# Varying an antibody against the FAD-binding domain of nitrate reductase

Our target was the FAD-binding FR-type domain of Aspergillus niger nitrate reductase [NADPH]: KSWTKATLVKRTDVSWDTRIFTFQLQHDKQTLGLPIGQHLMIKVADPTSKEAIIRSYTPISDTNQEGTMDLLVKIYFDTPTVKGGKMTMALEKLALGSEIDCKGPTGRFEYL

Our starting binder was an antibody Fv, with a heavy chain (HC) and a light chain (LC): VH: QVQLQESGPGLVKPSQTLSLTCSFSGFSLSTKYMAVGWIRQPSGKGLEWLAYIFYNDVPLYNPSLKSRLTISKDTSKNQVSLKITSVTAADTAVYFCARVYDPPIDYWGQGTLVTVSS VL: DIQMTQSTSSLSASVGDRVTITCRASQRIAGHLAWYQQKPGKAVKLLIYYATNLRSGVPSRFSGSGSGTDYTLTISSLQQEDFATYFCQQIYDIPATFGQGTKLEIK

The predicted pose of the binder on its target:
Amino acid sequence: KSWTKATLVKRTDVSWDTRIFTFQLQHDKQTLGLPIGQHLMIKVADPTSKEAIIRSYTPISDTNQEGTMDLLVKIYFDTPTVKGGKMTMALEKLALGSEIDCKGPTGRFEYL
Amino acid sequence: QVQLQESGPGLVKPSQTLSLTCSFSGFSLSTKYMAVGWIRQPSGKGLEWLAYIFYNDVPLYNPSLKSRLTISKDTSKNQVSLKITSVTAADTAVYFCARVYDPPIDYWGQGTLVTVSS
Amino acid sequence: DIQMTQSTSSLSASVGDRVTITCRASQRIAGHLAWYQQKPGKAVKLLIYYATNLRSGVPSRFSGSGSGTDYTLTISSLQQEDFATYFCQQIYDIPATFGQGTKLEIK
Repeated sequence: KSWTKATLVKRTDVSWDTRIFTFQLQHDKQTLGLPIGQHLMIKVADPTSKEAIIRSYTPISDTNQEGTMDLLVKIYFDTPTVKGGKMTMALEKLALGSEIDCKGPTGRFEYL
Repeated sequence: QVQLQESGPGLVKPSQTLSLTCSFSGFSLSTKYMAVGWIRQPSGKGLEWLAYIFYNDVPLYNPSLKSRLTISKDTSKNQVSLKITSVTAADTAVYFCARVYDPPIDYWGQGTLVTVSS
Repeated sequence: DIQMTQSTSSLSASVGDRVTITCRASQRIAGHLAWYQQKPGKAVKLLIYYATNLRSGVPSRFSGSGSGTDYTLTISSLQQEDFATYFCQQIYDIPATFGQGTKLEIK
């Protein structure tokens, strides 16, 4: 699979440190098609360095959900003495309407 | 240099569709992370965000109004349009067109008054 | 919906005063907050974005601060041209709601 674009359209606070990020896929009928035991790679630009940050996530949305996907993310915040999670801080700073790249499926049992 | 100008009907009867056009200059909506959108202000009341449409054709709508709103763009004409269906007196307001760039509203139009009255 | 509350609707001050205007969000908004200035007959101006960043061309007497739910706009030495209405807006999530506004009037 190749990289495809997704756009942040909503964020939902689950708790002080946990969010659901909703991304609009390129087509309103598009699904993730993610088999059991597999996950999606997410690529986001670091807000400061602009370098790519790539991490794997298993979306919480139904694999047949059309048009959007939902990621449940715990944010590891920066503190005065400890840097937070690189990807999760980038997602927390991401503006509505920003594009990310996603690629999948990947995982232990990815086979045609 | 950046300018946005609203165009609207002035007066609309209840139950009709309100159509607004924003014509802008000094930037292109094809620029990455650029968006244009609409905010309204009823007389003596606060500002209400309505919708943005981004360079990649993704719209964001105020959920309380989403069923009545349609935002669209024509990048080649430097125009963004908003339609609001089934209007009532509650839709009487000054309507502002606005540019959003990564991500705050950095330029606003002067606004155009729309009155819904029979 | 995230409600933005500006507890003071009108504030009187004199040229040279230090003025603070507050904005409270009904939930954490992670610094996704902007401040705007509105004057009659003039286009609305962006002053501050992402809570603390001064927009280019805005005088340095303006500053923004705050985190979590509580945010402030400060004018360190009020000038004649600063008498206006000031709005905050959160852009954390849809709908991107505004505060009710604070009108700053000459004393």

Let's look at the site. The HC lay against target Thr7, Val9, Gln24 and the stretch from Ala95 to Glu99. The LC met the charged strand residues Lys10, Arg11, Asp13 and Arg19, along with helical Glu92 and Lys93.

Binder residues carry an HC or LC label, and numbering is sequential along each chain. Every structure and outcome here was computed, not measured. Each candidate was built from, and compared with, the best design so far, which we'll call the reference.

## 1. LC Arg28 to Lys and LC Tyr92 to Arg

LC Arg28 only grazed target Asp13 and Trp16. LC Tyr92 lay against Arg11 and Asp13, hydrogen-bonding to Asp13, Arg19 and, through its backbone, Arg11.

The pair was predicted to destabilize the complex severely, and no reliable pose emerged. Putting a positive charge beside two target arginines seemed the likelier cause, though neither mutation was tested alone.

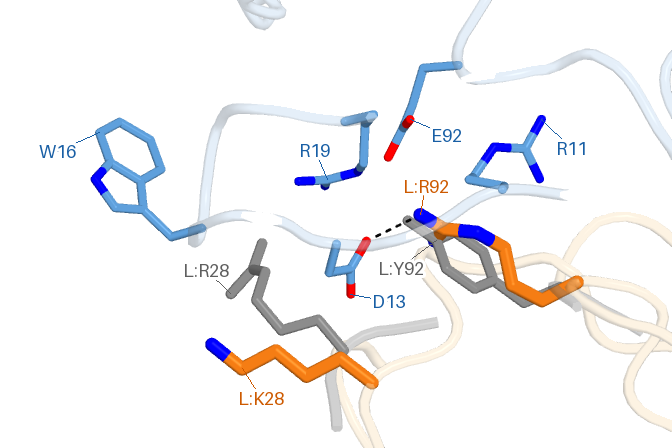
LC Tyr92 to Arg and LC Arg28 to Lys, old side chains gray and new ones orange, with target residues including Arg11, Asp13 and Arg19 in blue. Only one of the repeated predictions is pictured each time, with dashes for its possible hydrogen bonds; the discussion ignores those that don't recur across predictions.

## 2. HC Phe54 to Lys and LC Tyr50 to Pro

HC Phe54 rested on target Leu96 and Gly97, while LC Tyr50 brushed Lys93.

This candidate was a far poorer predicted binder and could not be placed with confidence. Lysine may have been a poor substitute for a flat, nonpolar ring, or proline may have distorted its loop.

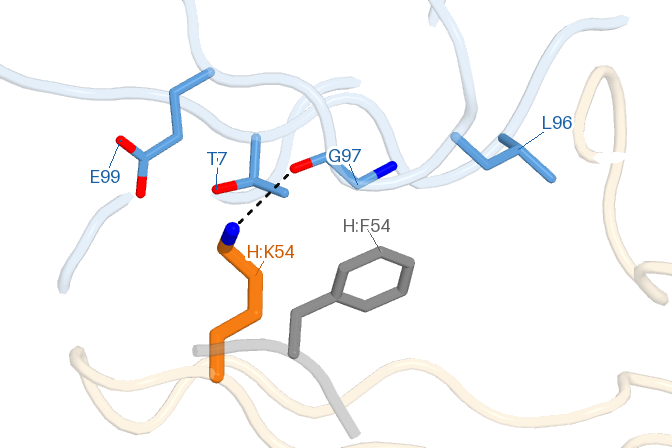
HC Phe54 to Lys, beside target Leu96 and Gly97.

## 3. HC Asn56 to Asp and LC Arg28 to Ser

HC Asn56 hydrogen-bonded to target Thr7 and Glu99, and LC Arg28 sat at the fringe of Asp13 and Trp16.

These mutations were expected to hurt badly, and the pose was uncertain. Aspartate lacks asparagine's hydrogen-bond donor and would face a negative Glu99, a plausible explanation, although the serine may have contributed.

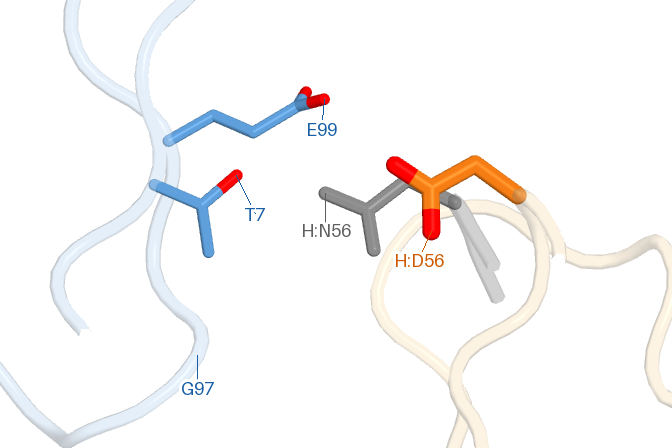
HC Asn56 to Asp, laid onto the reference pose near target Thr7 and Glu99.

## 4. HC Tyr33 to Asn

In the first HC binding loop, Tyr33 leaned against target Ser98.

The mutation was predicted to improve binding greatly, and this candidate became the reference. The asparagine made no lasting target contact, and HC Leu60 lost touch with target Leu96, so the contacts did not explain the gain. Perhaps the bulky ring had hindered the fit.

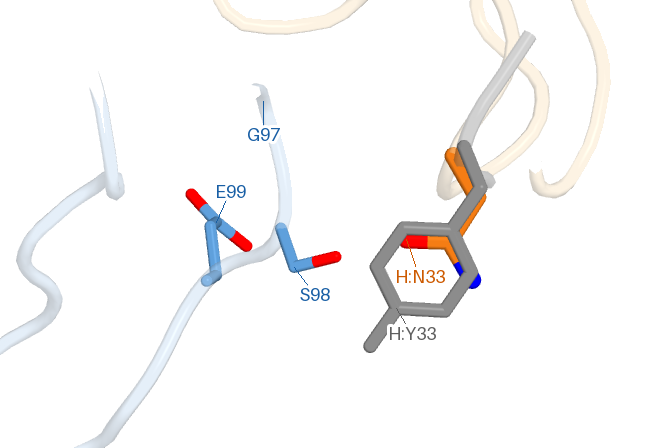
HC Tyr33 to Asn, with target Gly97, Ser98 and Glu99.

## 5. HC Val58 to Tyr and LC Ile94 to Phe

HC Val58 sat against target Thr7 and Gln24, and LC Ile94 skimmed Val9, Lys10 and Leu96.

The result was expected to be a much weaker binder, with no dependable pose. Both mutations introduced large rings, and either might have crowded the interface.

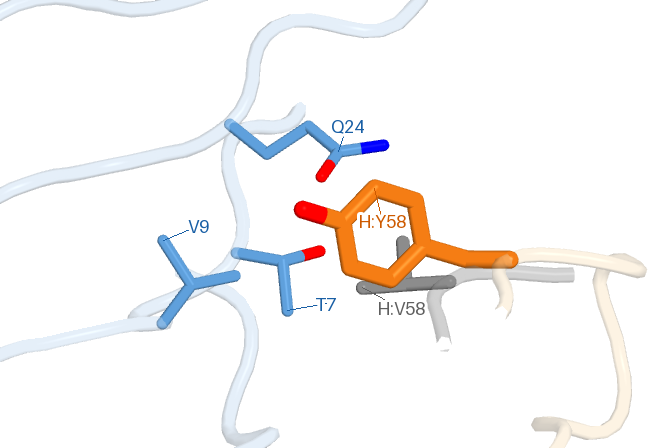
HC Val58 to Tyr, overlaid on the reference pose beside target Thr7, Val9 and Gln24.

## 6. HC Leu60 to Met and LC His32 to Gln

HC Leu60 touched target Val9. LC His32 hydrogen-bonded to the backbone of Glu92 and lay against Lys93.

Together, the mutations were predicted to impair binding sharply. No trustworthy pose remained to inspect, but these more flexible side chains may have held the surface less precisely.

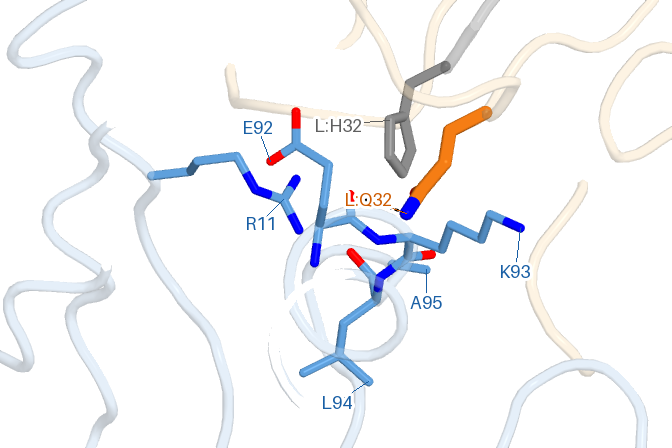
LC His32 to Gln, near target Glu92 and Lys93.

## 7. HC Phe54 to Pro

In the current reference, the ring of HC Phe54 covered target Gly97.

This single mutation gave a far poorer predicted binder, without a convincing placement. Glycine leaves its backbone exposed for a ring to lie on, and proline probably gave up that fit, possibly bending the loop too.

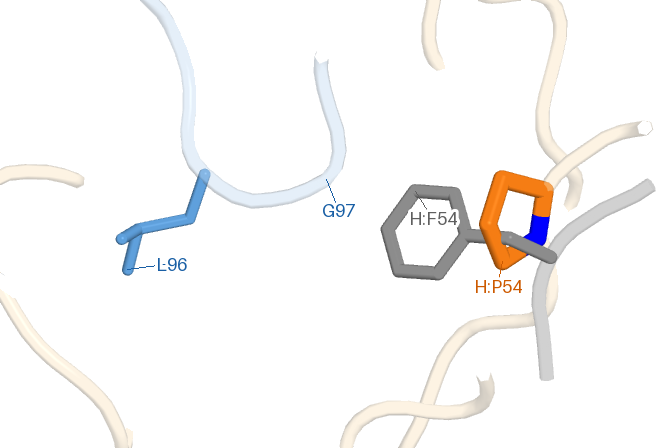
HC Phe54 to Pro, with target Leu96 and Gly97.

## 8. HC Val58 to Thr

Back to HC Val58, which contacted target Thr7 and Gln24.

Predicted binding was essentially unchanged, so the reference stayed. Threonine kept the contact with Thr7 but not Gln24. Its small, branched shape resembles valine's, which apparently sufficed.

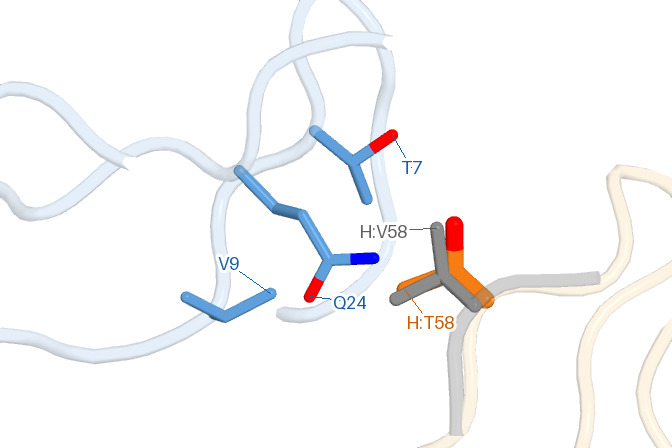
HC Val58 to Thr, beside target Thr7, Val9 and Gln24.

## 9. LC Arg28 to Gly

By now, LC Arg28 rested on target Phe77, close to the like charge of Arg19.

The mutation was expected neither to help nor to hurt, and it was not kept. Glycine just grazed Asp13. Lost packing and relieved repulsion may have cancelled, or this position may simply have mattered little.

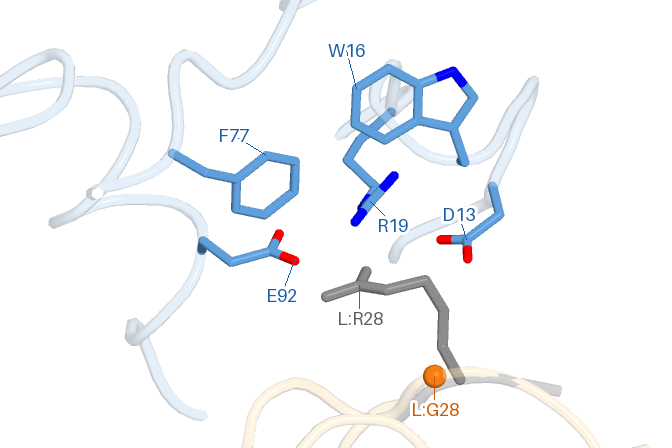
LC Arg28 to Gly, with target Asp13, Arg19 and Phe77.

## 10. LC Gly31 to Asp and LC Ala96 to Leu

These residues sat in the first and third LC binding loops, neither in steady contact with the target.

The pair was predicted to stabilize the complex, and both mutations entered the reference. LC Asp31 still had no consistent partner, while LC Leu96 just reached the target's own Leu96. Filling a nonpolar gap or steadying a loop could have helped, but the contributions could not be separated.

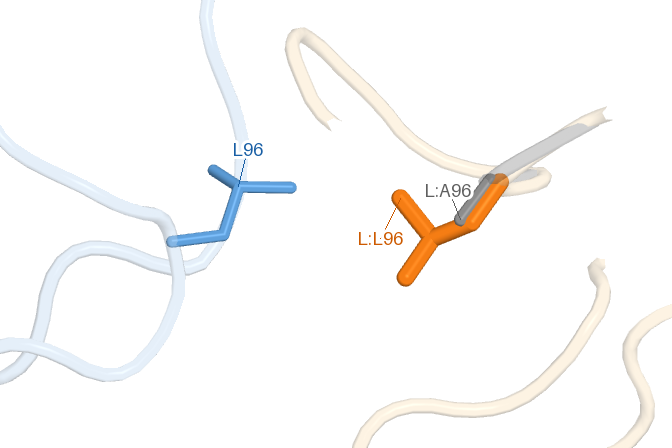
LC Ala96 to Leu, with target Leu96.

## 11. HC Val58 to Ala and LC Tyr92 to Ala

HC Val58 still met target Thr7 and Gln24, and LC Tyr92 retained its hydrogen bonds to Arg11, Asp13 and Arg19.

Trimming both was expected to hurt greatly, and the pose became unreliable. Alanine can supply neither tyrosine's ring nor its hydroxyl, probably the larger loss, though shortening the valine may also have mattered.

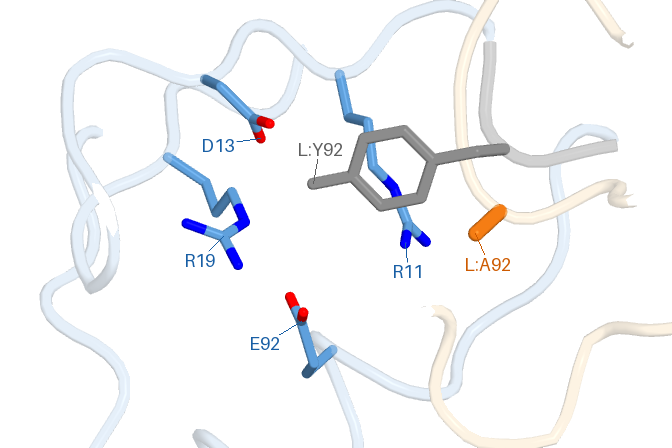
LC Tyr92 to Ala, near target Arg11, Asp13 and Arg19.

## 12. LC His32 to Tyr and LC Asp93 to Asn

LC His32 engaged target Lys93 and the Glu92 backbone. LC Asp93 formed a salt bridge with Lys10 and lay against Arg11, hydrogen-bonding to its backbone.

This candidate was expected to be a far weaker binder. Asparagine kept the Arg11 contacts but lost the salt bridge, and tyrosine bonded to the backbone of Lys93 instead of Glu92. LC Ala30 and LC Tyr50 lost their packing against Glu92 and Lys93, respectively. These losses apparently outweighed a new salt bridge from LC Arg28 to target Asp13.

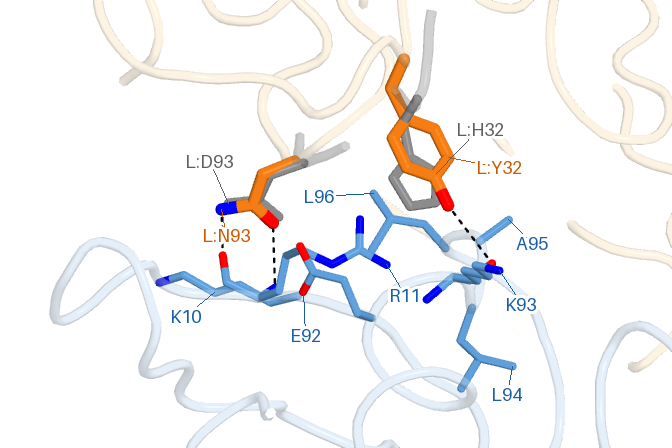
LC His32 to Tyr and LC Asp93 to Asn, with target Lys10, Arg11, Glu92 and Lys93.

## 13. HC Phe54 to Arg

HC Phe54, you'll recall, lay over target Gly97.

Arginine was predicted to destabilize the complex markedly. Yet it touched Thr7 and Gly97 and hydrogen-bonded to the Gly97 backbone. Elsewhere, LC Asp93 gained packing against Lys10, while LC Arg28 lost a salt bridge to Glu92. The contacts gave no clear explanation, but partly burying a charge in place of the ring may have been costly.

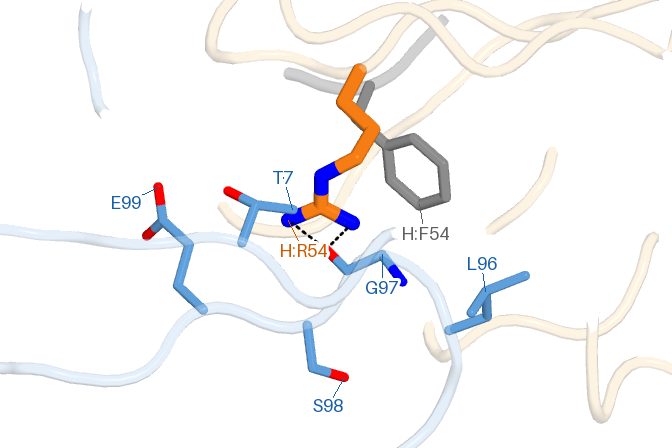
HC Phe54 to Arg, beside target Thr7 and Gly97.

## 14. HC Pro103 to Gly and HC Pro104 to Val

In the third HC binding loop, Pro103 pressed against target Ala95, while its neighbor had no regular target contact.

This was a better predicted binder, and it became the reference. Glycine only brushed Ala95, and valine found no steady partner. LC Arg28 lost its salt bridge to Glu92, and LC Tyr50 its packing against Lys93. Contacts therefore did not explain the gain, though replacing rigid prolines might have let the loop settle.

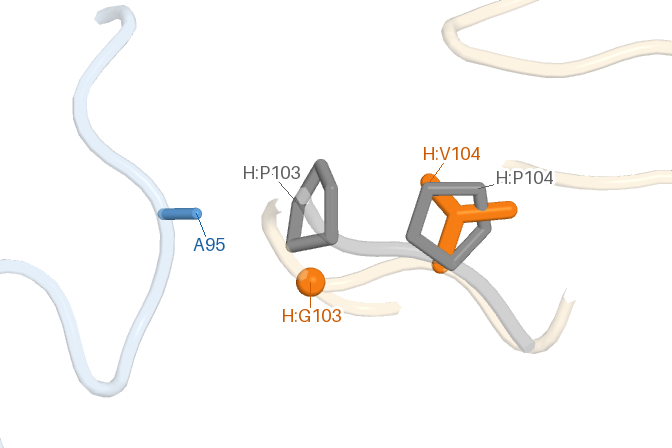
HC Pro103 to Gly and HC Pro104 to Val, with target Ala95.

## 15. HC Leu60 to Met and LC His32 to Tyr

HC Leu60 now touched both target Val9 and Leu96, and LC His32 still met Glu92 and Lys93.

The pair was predicted to impair binding severely, so the reference stood. Methionine kept both contacts. Tyrosine lay against Arg11, Lys93 and Leu94 and hydrogen-bonded to the backbone from Glu92 to Leu94, while LC Ala30 lost contact with Glu92. The larger ring may have displaced its own loop, although methionine could not be ruled out.

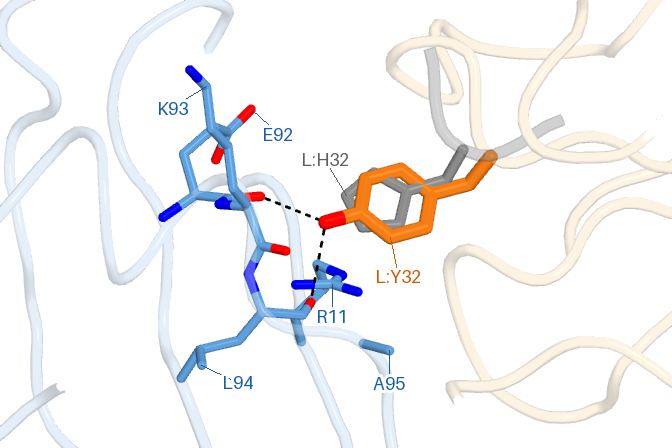
LC His32 to Tyr, among target Arg11, Glu92, Lys93 and Leu94.

## What this target wants from a binder

Candidate 14 was the best overall, a far better predicted binder than the start. It carried HC Tyr33 to Asn, HC Pro103 to Gly, HC Pro104 to Val, LC Gly31 to Asp and LC Ala96 to Leu.

Its sequence was: VH: QVQLQESGPGLVKPSQTLSLTCSFSGFSLSTKNMAVGWIRQPSGKGLEWLAYIFYNDVPLYNPSLKSRLTISKDTSKNQVSLKITSVTAADTAVYFCARVYDGVIDYWGQGTLVTVSS VL: DIQMTQSTSSLSASVGDRVTITCRASQRIADHLAWYQQKPGKAVKLLIYYATNLRSGVPSRFSGSGSGTDYTLTISSLQQEDFATYFCQQIYDIPLTFGQGTKLEIK

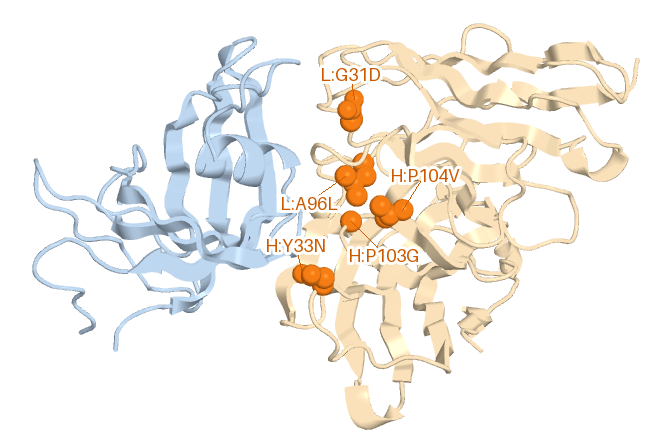
The final complex, with the target pale blue, the binder pale orange and side chains that differ from the start as orange spheres.

On the HC, the predictions favored phenylalanine at 54 over target Gly97, hydrogen-bond donors at 55 and 56 facing Glu99, a small branched residue at 58, and leucine at 60 against Val9 and Leu96. On the LC, they favored histidine at 32 by the helix, tyrosine at 92 among Arg11, Asp13 and Arg19, and an acid at 93 opposite Lys10. Of these positions, only HC 54 and 58 were varied alone, and HC 55 was never varied.

The predicted gains came from positions with little direct contact, most clearly asparagine replacing tyrosine at HC 33. So the predictions favored keeping the central contacts and adjusting their surroundings. They argued against proline or positive charge at HC 54 and, less certainly, against an acid at HC 56 or tyrosine at HC 58 or LC 32, even where a larger side chain touched more of the target.